The target is a glutaredoxin domain-containing protein from Bacteria candidate phyla.

Target sequence: MAQPQVTVYSTQTCPFCKMEKEYLDEKKIQYTNYFVDQDSAKADEMIKKSGQMGVPVTIIEKDGKEEIVVGFDKSKLNSLLGIF

Starting minibinder: GPFRLSRRTLRRRTRRILRKYFKNPLEGASYDETVVNAIENGELEEILEVILEHMEASPEEQAEFAREMRELAREAQ

The predicted pose of the binder on its target:
Amino acid sequence: MAQPQVTVYSTQTCPFCKMEKEYLDEKKIQYTNYFVDQDSAKADEMIKKSGQMGVPVTIIEKDGKEEIVVGFDKSKLNSLLGIF
Amino acid sequence: GPFRLSRRTLRRRTRRILRKYFKNPLEGASYDETVVNAIENGELEEILEVILEHMEASPEEQAEFAREMRELAREAQ
Repeated sequence: MAQPQVTVYSTQTCPFCKMEKEYLDEKKIQYTNYFVDQDSAKADEMIKKSGQMGVPVTIIEKDGKEEIVVGFDKSKLNSLLGIF
Repeated sequence: GPFRLSRRTLRRRTRRILRKYFKNPLEGASYDETVVNAIENGELEEILEVILEHMEASPEEQAEFAREMRELAREAQ
């Protein structure tokens, strides 16, 4: 079963970004994190993909499909990542 | 879905409340989609607790914010 590629756009001060990453760590989900307050190219990428400037934004790529989760959404993360 | 308010209306109402209580627009903007998600998922209280812990406001303002968010959630259900 192919492992999804997970990318999290966050800031260092965002409490929901920390909450999401702690949840993903707890569930043993591997992800790449970009701090968009330190990386303007990644901030631009996030805005282009999500259409807005807020964090967190989570990109989940699986089987050639890309899903975008805007804001912390445990229910949607569970559904997309197969977490029970 | 079973929501009384469209997600677009819920987002607009959420942003209006956040702008009233958070003077730093980046802080408020970082909350809006998470609050909308929480209301739709029936998880507002967990998210609200985190916001209140980080909110620089009087206890009266915090209580007013919480009441407005809870009322919005009731309208959205």

Every structure and binding outcome described here comes from computation, and none has been measured.

## Step 1: Thr34Ile and Ile47Leu

Together, the binder mutations Thr34Ile and Ile47Leu are expected to reduce affinity sharply, so neither is kept. In the parent sequence, Thr34 in helix 2 touches target Phe16 and hydrogen-bonds to the target's Phe72 backbone. Ile47 in helix 3 rests against target Phe16, Met19 and Phe72. The variant cannot be placed reliably, perhaps because isoleucine lacks threonine's hydroxyl.

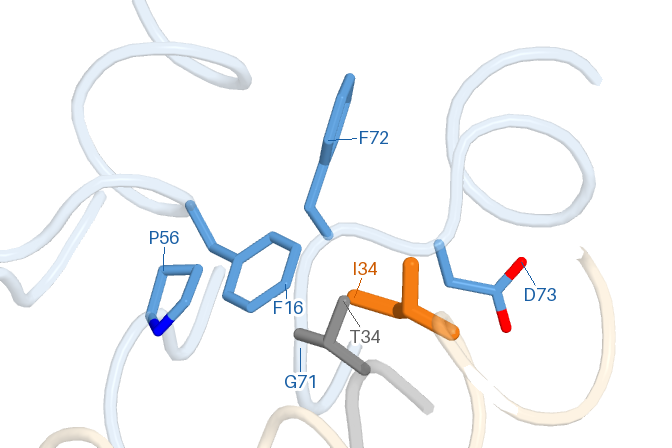
Thr34Ile near target Phe16 and Phe72, with the old side chain gray, the new one orange and target residues blue. Dashes in these pictures mark polar contacts in a single prediction; a bond that most other predictions lack is treated as absent in the text.

## Step 2: Ile47Trp and Val50Ala

With Ile47Trp and Val50Ala, the design ranks far worse and is dropped. Trp47 keeps only target Phe16, while Ala50 keeps target Met19 but loses Pro15 and Phe16. The binder shifts, bringing its Ser30 against target Gly54 and Val55 and breaking the hydrogen bonds from its Asn37 and Asn41. Tryptophan may be too bulky here.

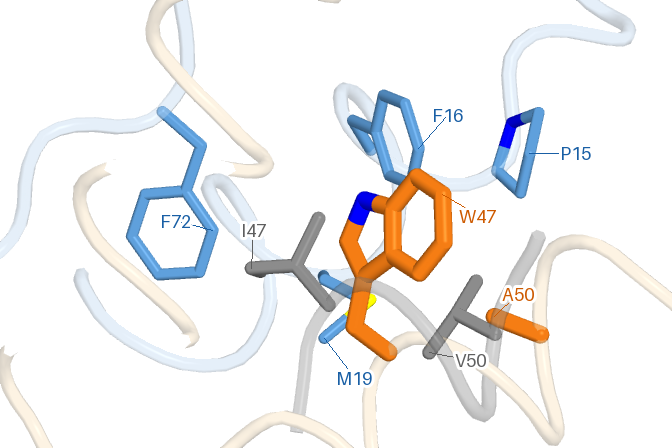
Ile47Trp and Val50Ala with target Pro15, Phe16, Met19 and Phe72.

## Step 3: Ser30Asn and Val50Ala

Ser30Asn plus Val50Ala gives a poorer predicted binder, and the parent sequence stays. In helix 2, Ser30 only grazes the target, whereas Asn30 packs against target Val55 and hydrogen-bonds to its backbone. But Ala50 hardly reaches target Pro15, Phe16 and Met19, and binder Glu46 loses Met19. The lost packing probably outweighs the new bond.

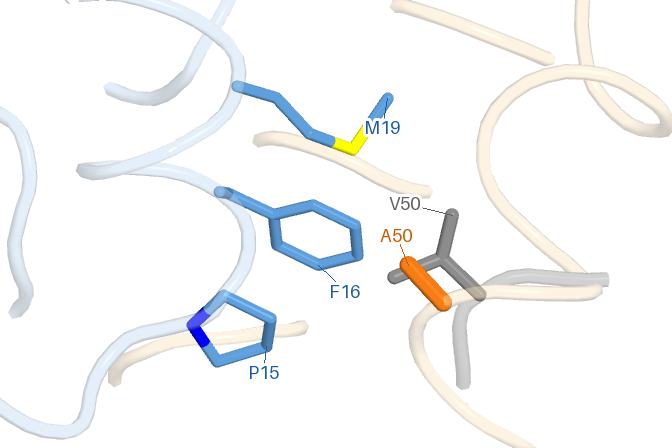
Val50Ala beside target Pro15, Phe16 and Met19.

## Step 4: Thr34Val and Ile51Tyr

Thr34Val and Ile51Tyr are predicted to destabilize the complex greatly and are rejected. No dependable binding arrangement emerges. Valine matches threonine's shape but cannot supply its side-chain hydrogen bond, while tyrosine may crowd target Phe16, which Ile51 contacts from helix 3. Either could be responsible.

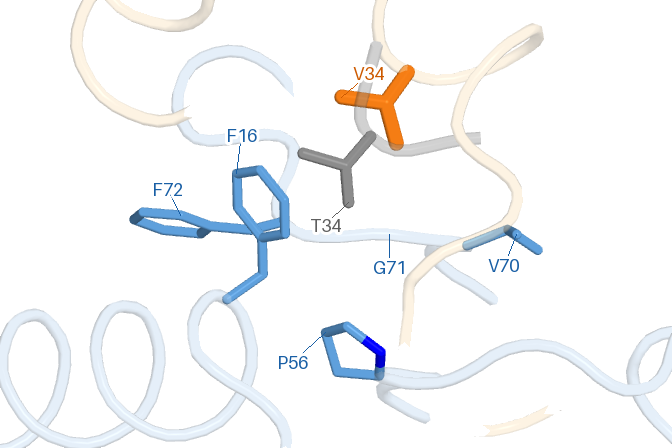
Thr34Val near target Phe16, Gly71 and Phe72.

## Step 5: Ile51Val and His54Tyr

After Ile51Val and His54Tyr, the modelled interaction gets much weaker, so both are discarded. The parent sequence sets Ile51 against target Phe16 and His54 against target Pro15, but the variant's position is uncertain. Shortening one side chain and enlarging its neighbor may spoil the fit of helix 3.

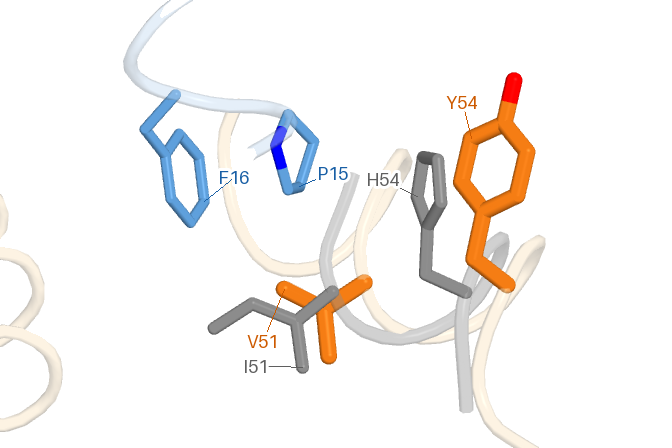
Ile51Val and His54Tyr laid onto the parent's pose, with target Pro15 and Phe16.

## Step 6: Thr34Phe and Asn37Met

The Thr34Phe and Asn37Met variant ranks far worse and is set aside. Asn37 normally touches target Asp73 and hydrogen-bonds to the target backbone at Val70 and Phe72. Exposed backbone favors polar partners, and these hydrophobic replacements offer none, which may explain why no convincing complex forms.

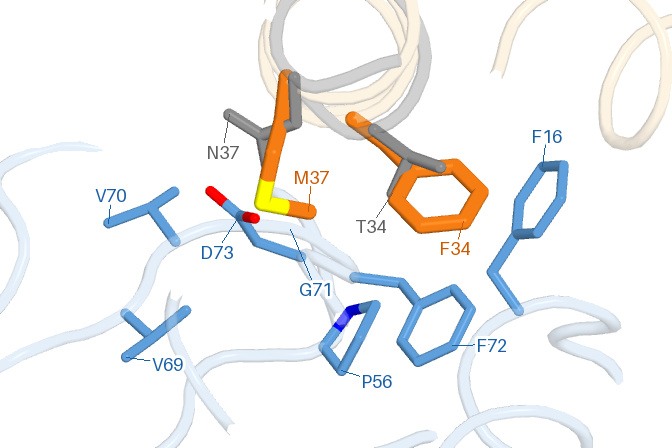
Thr34Phe and Asn37Met overlaid on the parent's pose, near target Phe16, Val70, Phe72 and Asp73.

## Step 7: Glu46Asp and Val50Ala

A large drop in affinity is expected from Glu46Asp with Val50Ala, and neither is retained. Glu46 in helix 3 touches target Met19 and forms a salt bridge with target Lys74. Aspartate keeps the charge but seems too short for either, and Ala50 again offers little packing. Binder Ser30 gains a hydrogen bond to target Val55, but binder Asn37 loses its bond to target Phe72.

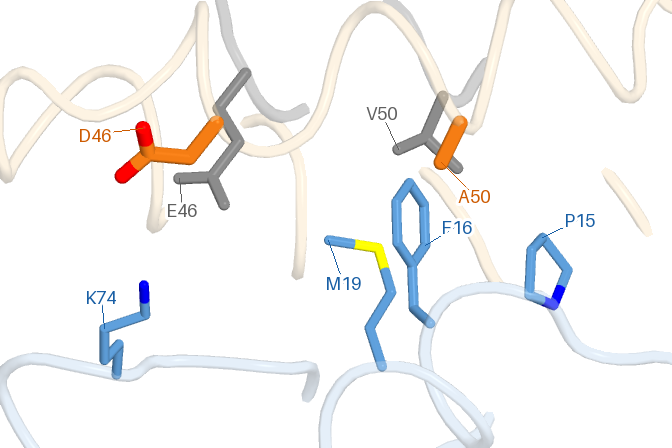
Glu46Asp and Val50Ala with target Pro15, Phe16, Met19 and Lys74.

## Step 8: Glu33Met and Thr34Tyr

Glu33Met and Thr34Tyr make a much poorer predicted binder, which is not carried forward. Glu33 in helix 2 lies against target Val70, but the variant has no trustworthy placement to compare. Tyrosine does carry a hydroxyl, though probably too far out to reproduce Thr34's bond to target Phe72.

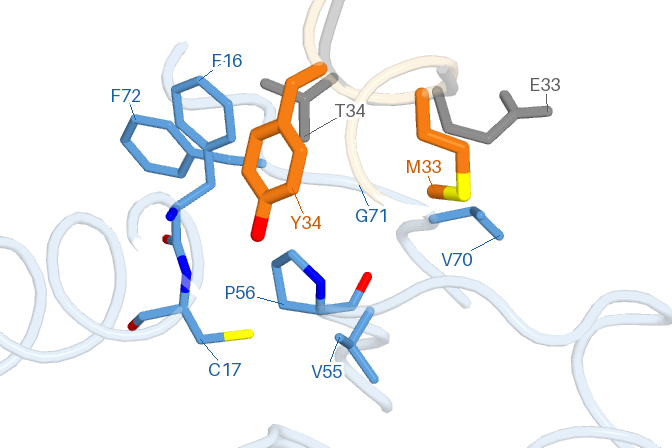
Glu33Met and Thr34Tyr superimposed on the parent's pose, near target Phe16, Val70 and Phe72.

## Step 9: Tyr31Met and Glu33Gln

Tyr31Met with Glu33Gln ranks about level with the parent sequence, which stays. In helix 2, Met31 retains tyrosine's contact with target Phe16 but loses Pro15, and Gln33 still touches target Val70. New hydrogen bonds, from binder Glu27 to target Thr13 and between the backbones of binder Gly28 and target Val55, may compensate.

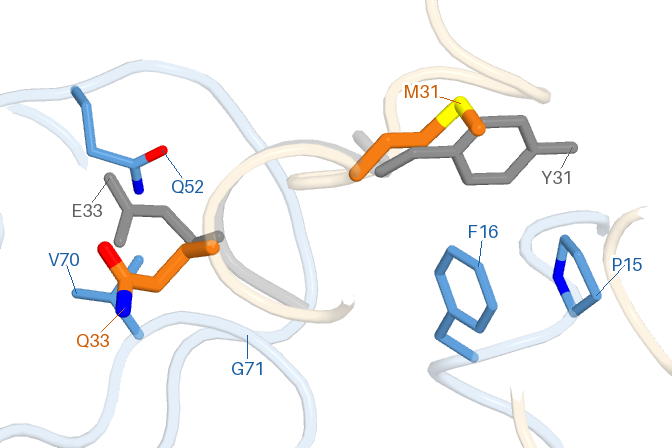
Tyr31Met and Glu33Gln with target Pro15, Phe16 and Val70.

## Step 10: Glu43Arg and His54Tyr

Combining Glu43Arg with His54Tyr is predicted to destabilize the complex severely, so the pair is dropped. No reliable arrangement is found. Glu43 in helix 3 skims target Lys74, which arginine might repel. Tyr54 also appears in step 5, suggesting that it fits poorly against target Pro15.

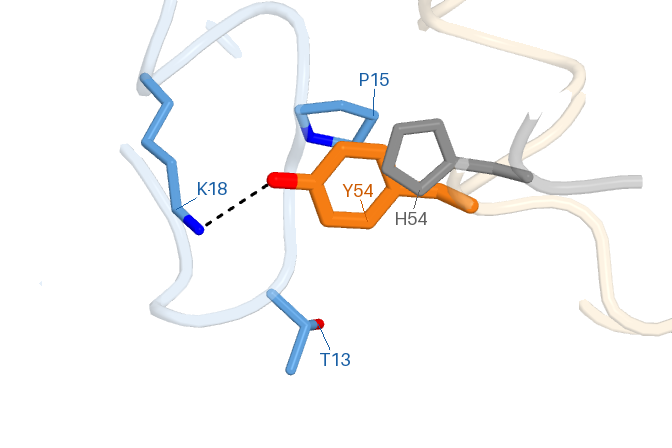
His54Tyr near target Thr13, Pro15 and Lys18.

## Step 11: Glu33Lys and His54Ile

The modelled interaction weakens greatly with Glu33Lys and His54Ile, and both are rejected. Yet Lys33 still touches target Val70, Ile54 still meets target Pro15, and binder Ser30 gains packing and a backbone hydrogen bond at target Gly54. These contacts do not explain the decline.

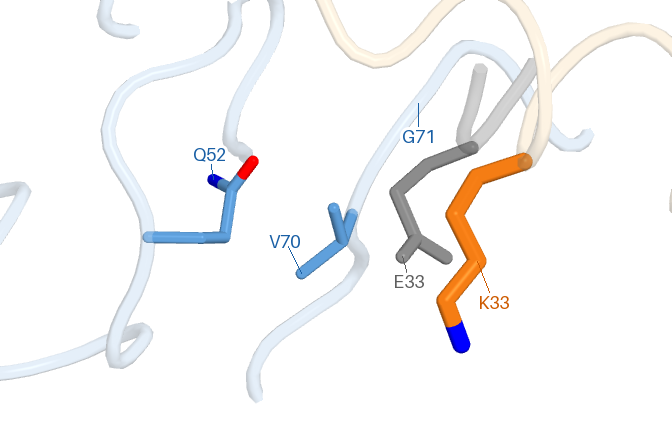
Glu33Lys near target Gln52, Val70 and Gly71.

## Step 12: Ser30Trp and Asn37Tyr

Ser30Trp and Asn37Tyr rank far worse, leaving the parent sequence unchanged. The model cannot settle on a complex. Both put large rings close to the target backbone, and Tyr37 removes the amide that hydrogen-bonds to target Val70 and Phe72. Crowding and lost bonds are both plausible causes.

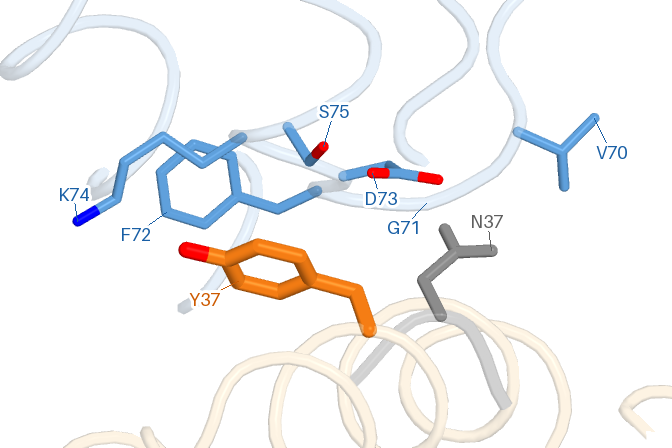
Asn37Tyr beside target Val70, Phe72 and Asp73.

## Step 13: Leu26Ala and Ser30Gly

Leu26Ala and Ser30Gly leave expected affinity essentially unchanged and are not adopted. Position 26 in helix 2 has no lasting target contact before or after. Gly30, like serine, only brushes target Gly54 and Val55, so there seems little to lose.

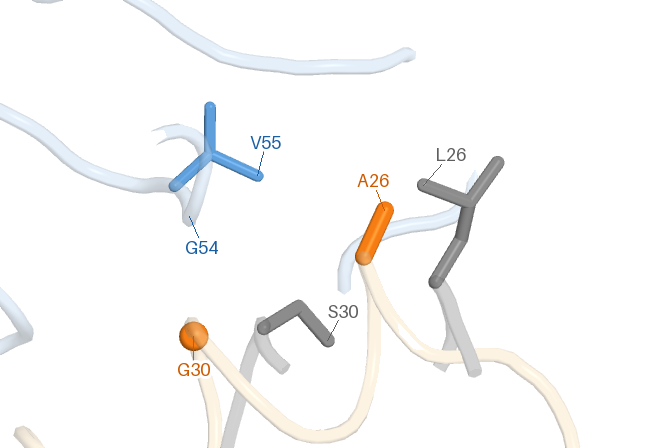
Leu26Ala and Ser30Gly with target Gly54 and Val55.

## Step 14: Leu5Trp and Ser30Asn

Leu5Trp with Ser30Asn is expected to enhance affinity, and this variant becomes the parent sequence. Loop position 5 makes no sustained target contact with either residue. Asn30 again packs against target Val55 and hydrogen-bonds to its backbone, now with binder Val50 intact. Asparagine's longer reach is the likelier explanation, although a contribution from Trp5 cannot be excluded.

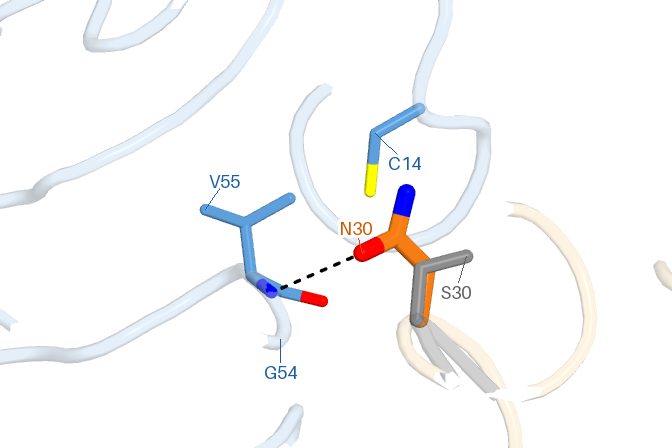
Ser30Asn near target Cys14, Gly54 and Val55.

## Step 15: Glu46Trp and Ile51Leu

Glu46Trp and Ile51Leu yield a far poorer predicted binder and are discarded. Trp46 touches target Met19, Phe72 and Lys74 but cannot form the salt bridge. Leu51 still meets target Phe16, with different branching. The extra hydrophobic contact apparently cannot offset the lost charge pair or the altered fit.

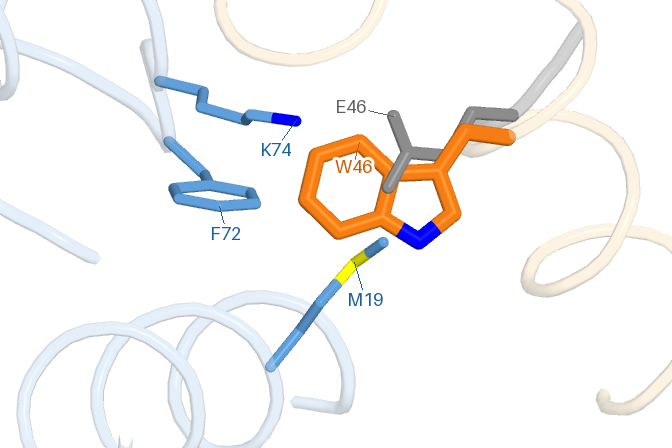
Glu46Trp with target Met19, Phe72 and Lys74.

## Step 16: Glu33Val and Glu43Gln

With Glu33Val and Glu43Gln, the modelled interaction holds roughly steady, and the parent sequence remains. Val33 keeps target Val70 and adds Gly71, Gln43 comes just within reach of target Lys74, and binder Arg11 gains a hydrogen bond to target Gln52. Neither glutamate's charge appears essential.

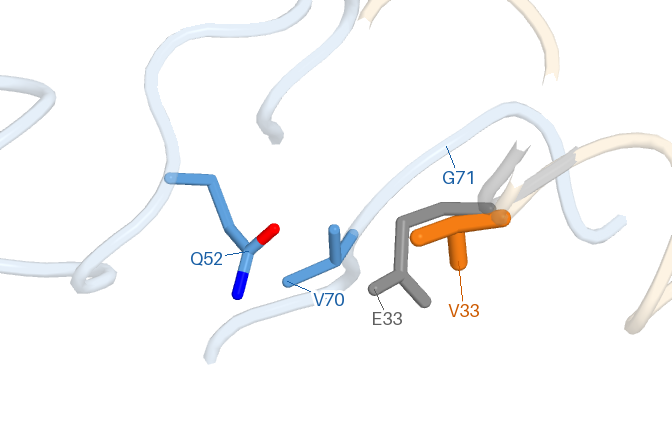
Glu33Val beside target Gln52, Val70 and Gly71.

## Step 17: Asp32Leu and Leu52Arg

Asp32Leu and Leu52Arg are predicted to stabilize the complex, and both join the parent sequence. Neither position, in helices 2 and 3 respectively, consistently touches the target before or after, so contacts do not explain the gain. An effect on the binder's own fold or charge is possible.

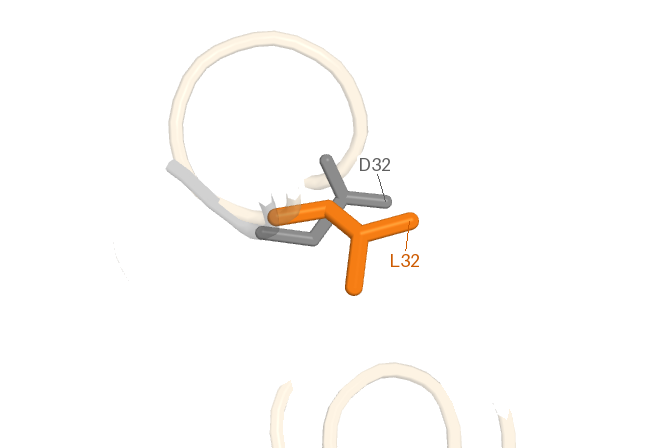
Asp32Leu, with no target residue close enough to be drawn.

## Step 18: Phe3Leu and Glu33Gly

The design carrying Phe3Leu and Glu33Gly ranks better, and both mutations are kept. Loop position 3 still has no stable target contact. Gly33 gives up glutamate's packing against target Val70 and only skims Val70 and Gly71. The contacts offer no clear reason for the improvement.

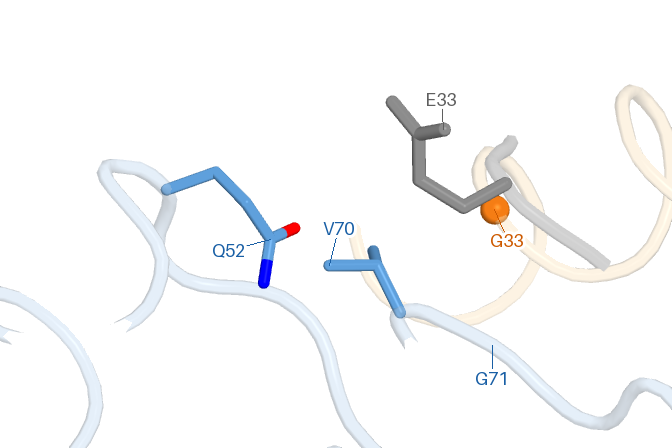
Glu33Gly near target Gln52, Val70 and Gly71.

## The resulting design

The best design carries Phe3Leu, Leu5Trp, Ser30Asn, Asp32Leu, Glu33Gly and Leu52Arg. It ranks far better than the start, and its interface is predicted with confidence.

Final sequence: GPLRWSRRTLRRRTRRILRKYFKNPLEGANYLGTVVNAIENGELEEILEVIREHMEASPEEQAEFAREMRELAREAQ

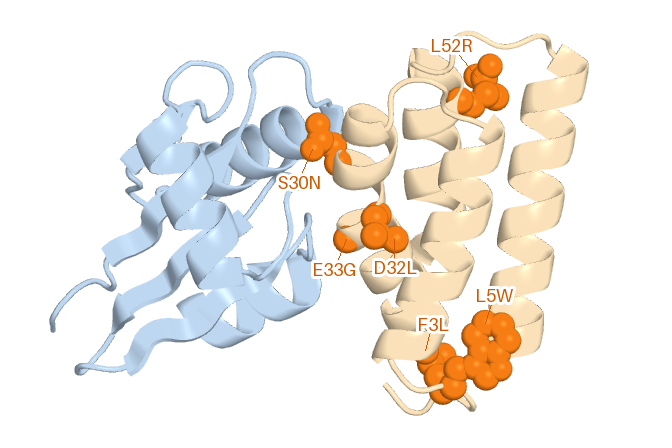
The final complex, with the target pale blue, the binder pale orange and side chains that differ from the start as orange spheres.

## What the predictions favor

Because mutations come in pairs, single-position preferences are inferences. The predictions favor compact polar side chains along binder helix 2: Asn30 for the target's Val55 backbone, Thr34 for its Phe72 backbone, Asn37 for its Val70 and Phe72 backbone, and Asn41 for its Asp73.

Around target Pro15, Phe16 and Met19, they favor close packing by binder Tyr31, Ile47, Val50, Ile51 and His54, although methionine seems tolerated at 31. Binder position 33 is more permissive, accepting glutamine, valine or glycine in the pairs tried.

They argue against hydrophobic or aromatic replacements at binder positions 34 and 37, shrinking Val50, and reshaping Ile47, Ile51 or His54. Binder Glu46 also looks worth keeping, although its salt bridge to target Lys74 is not among the final design's steady contacts.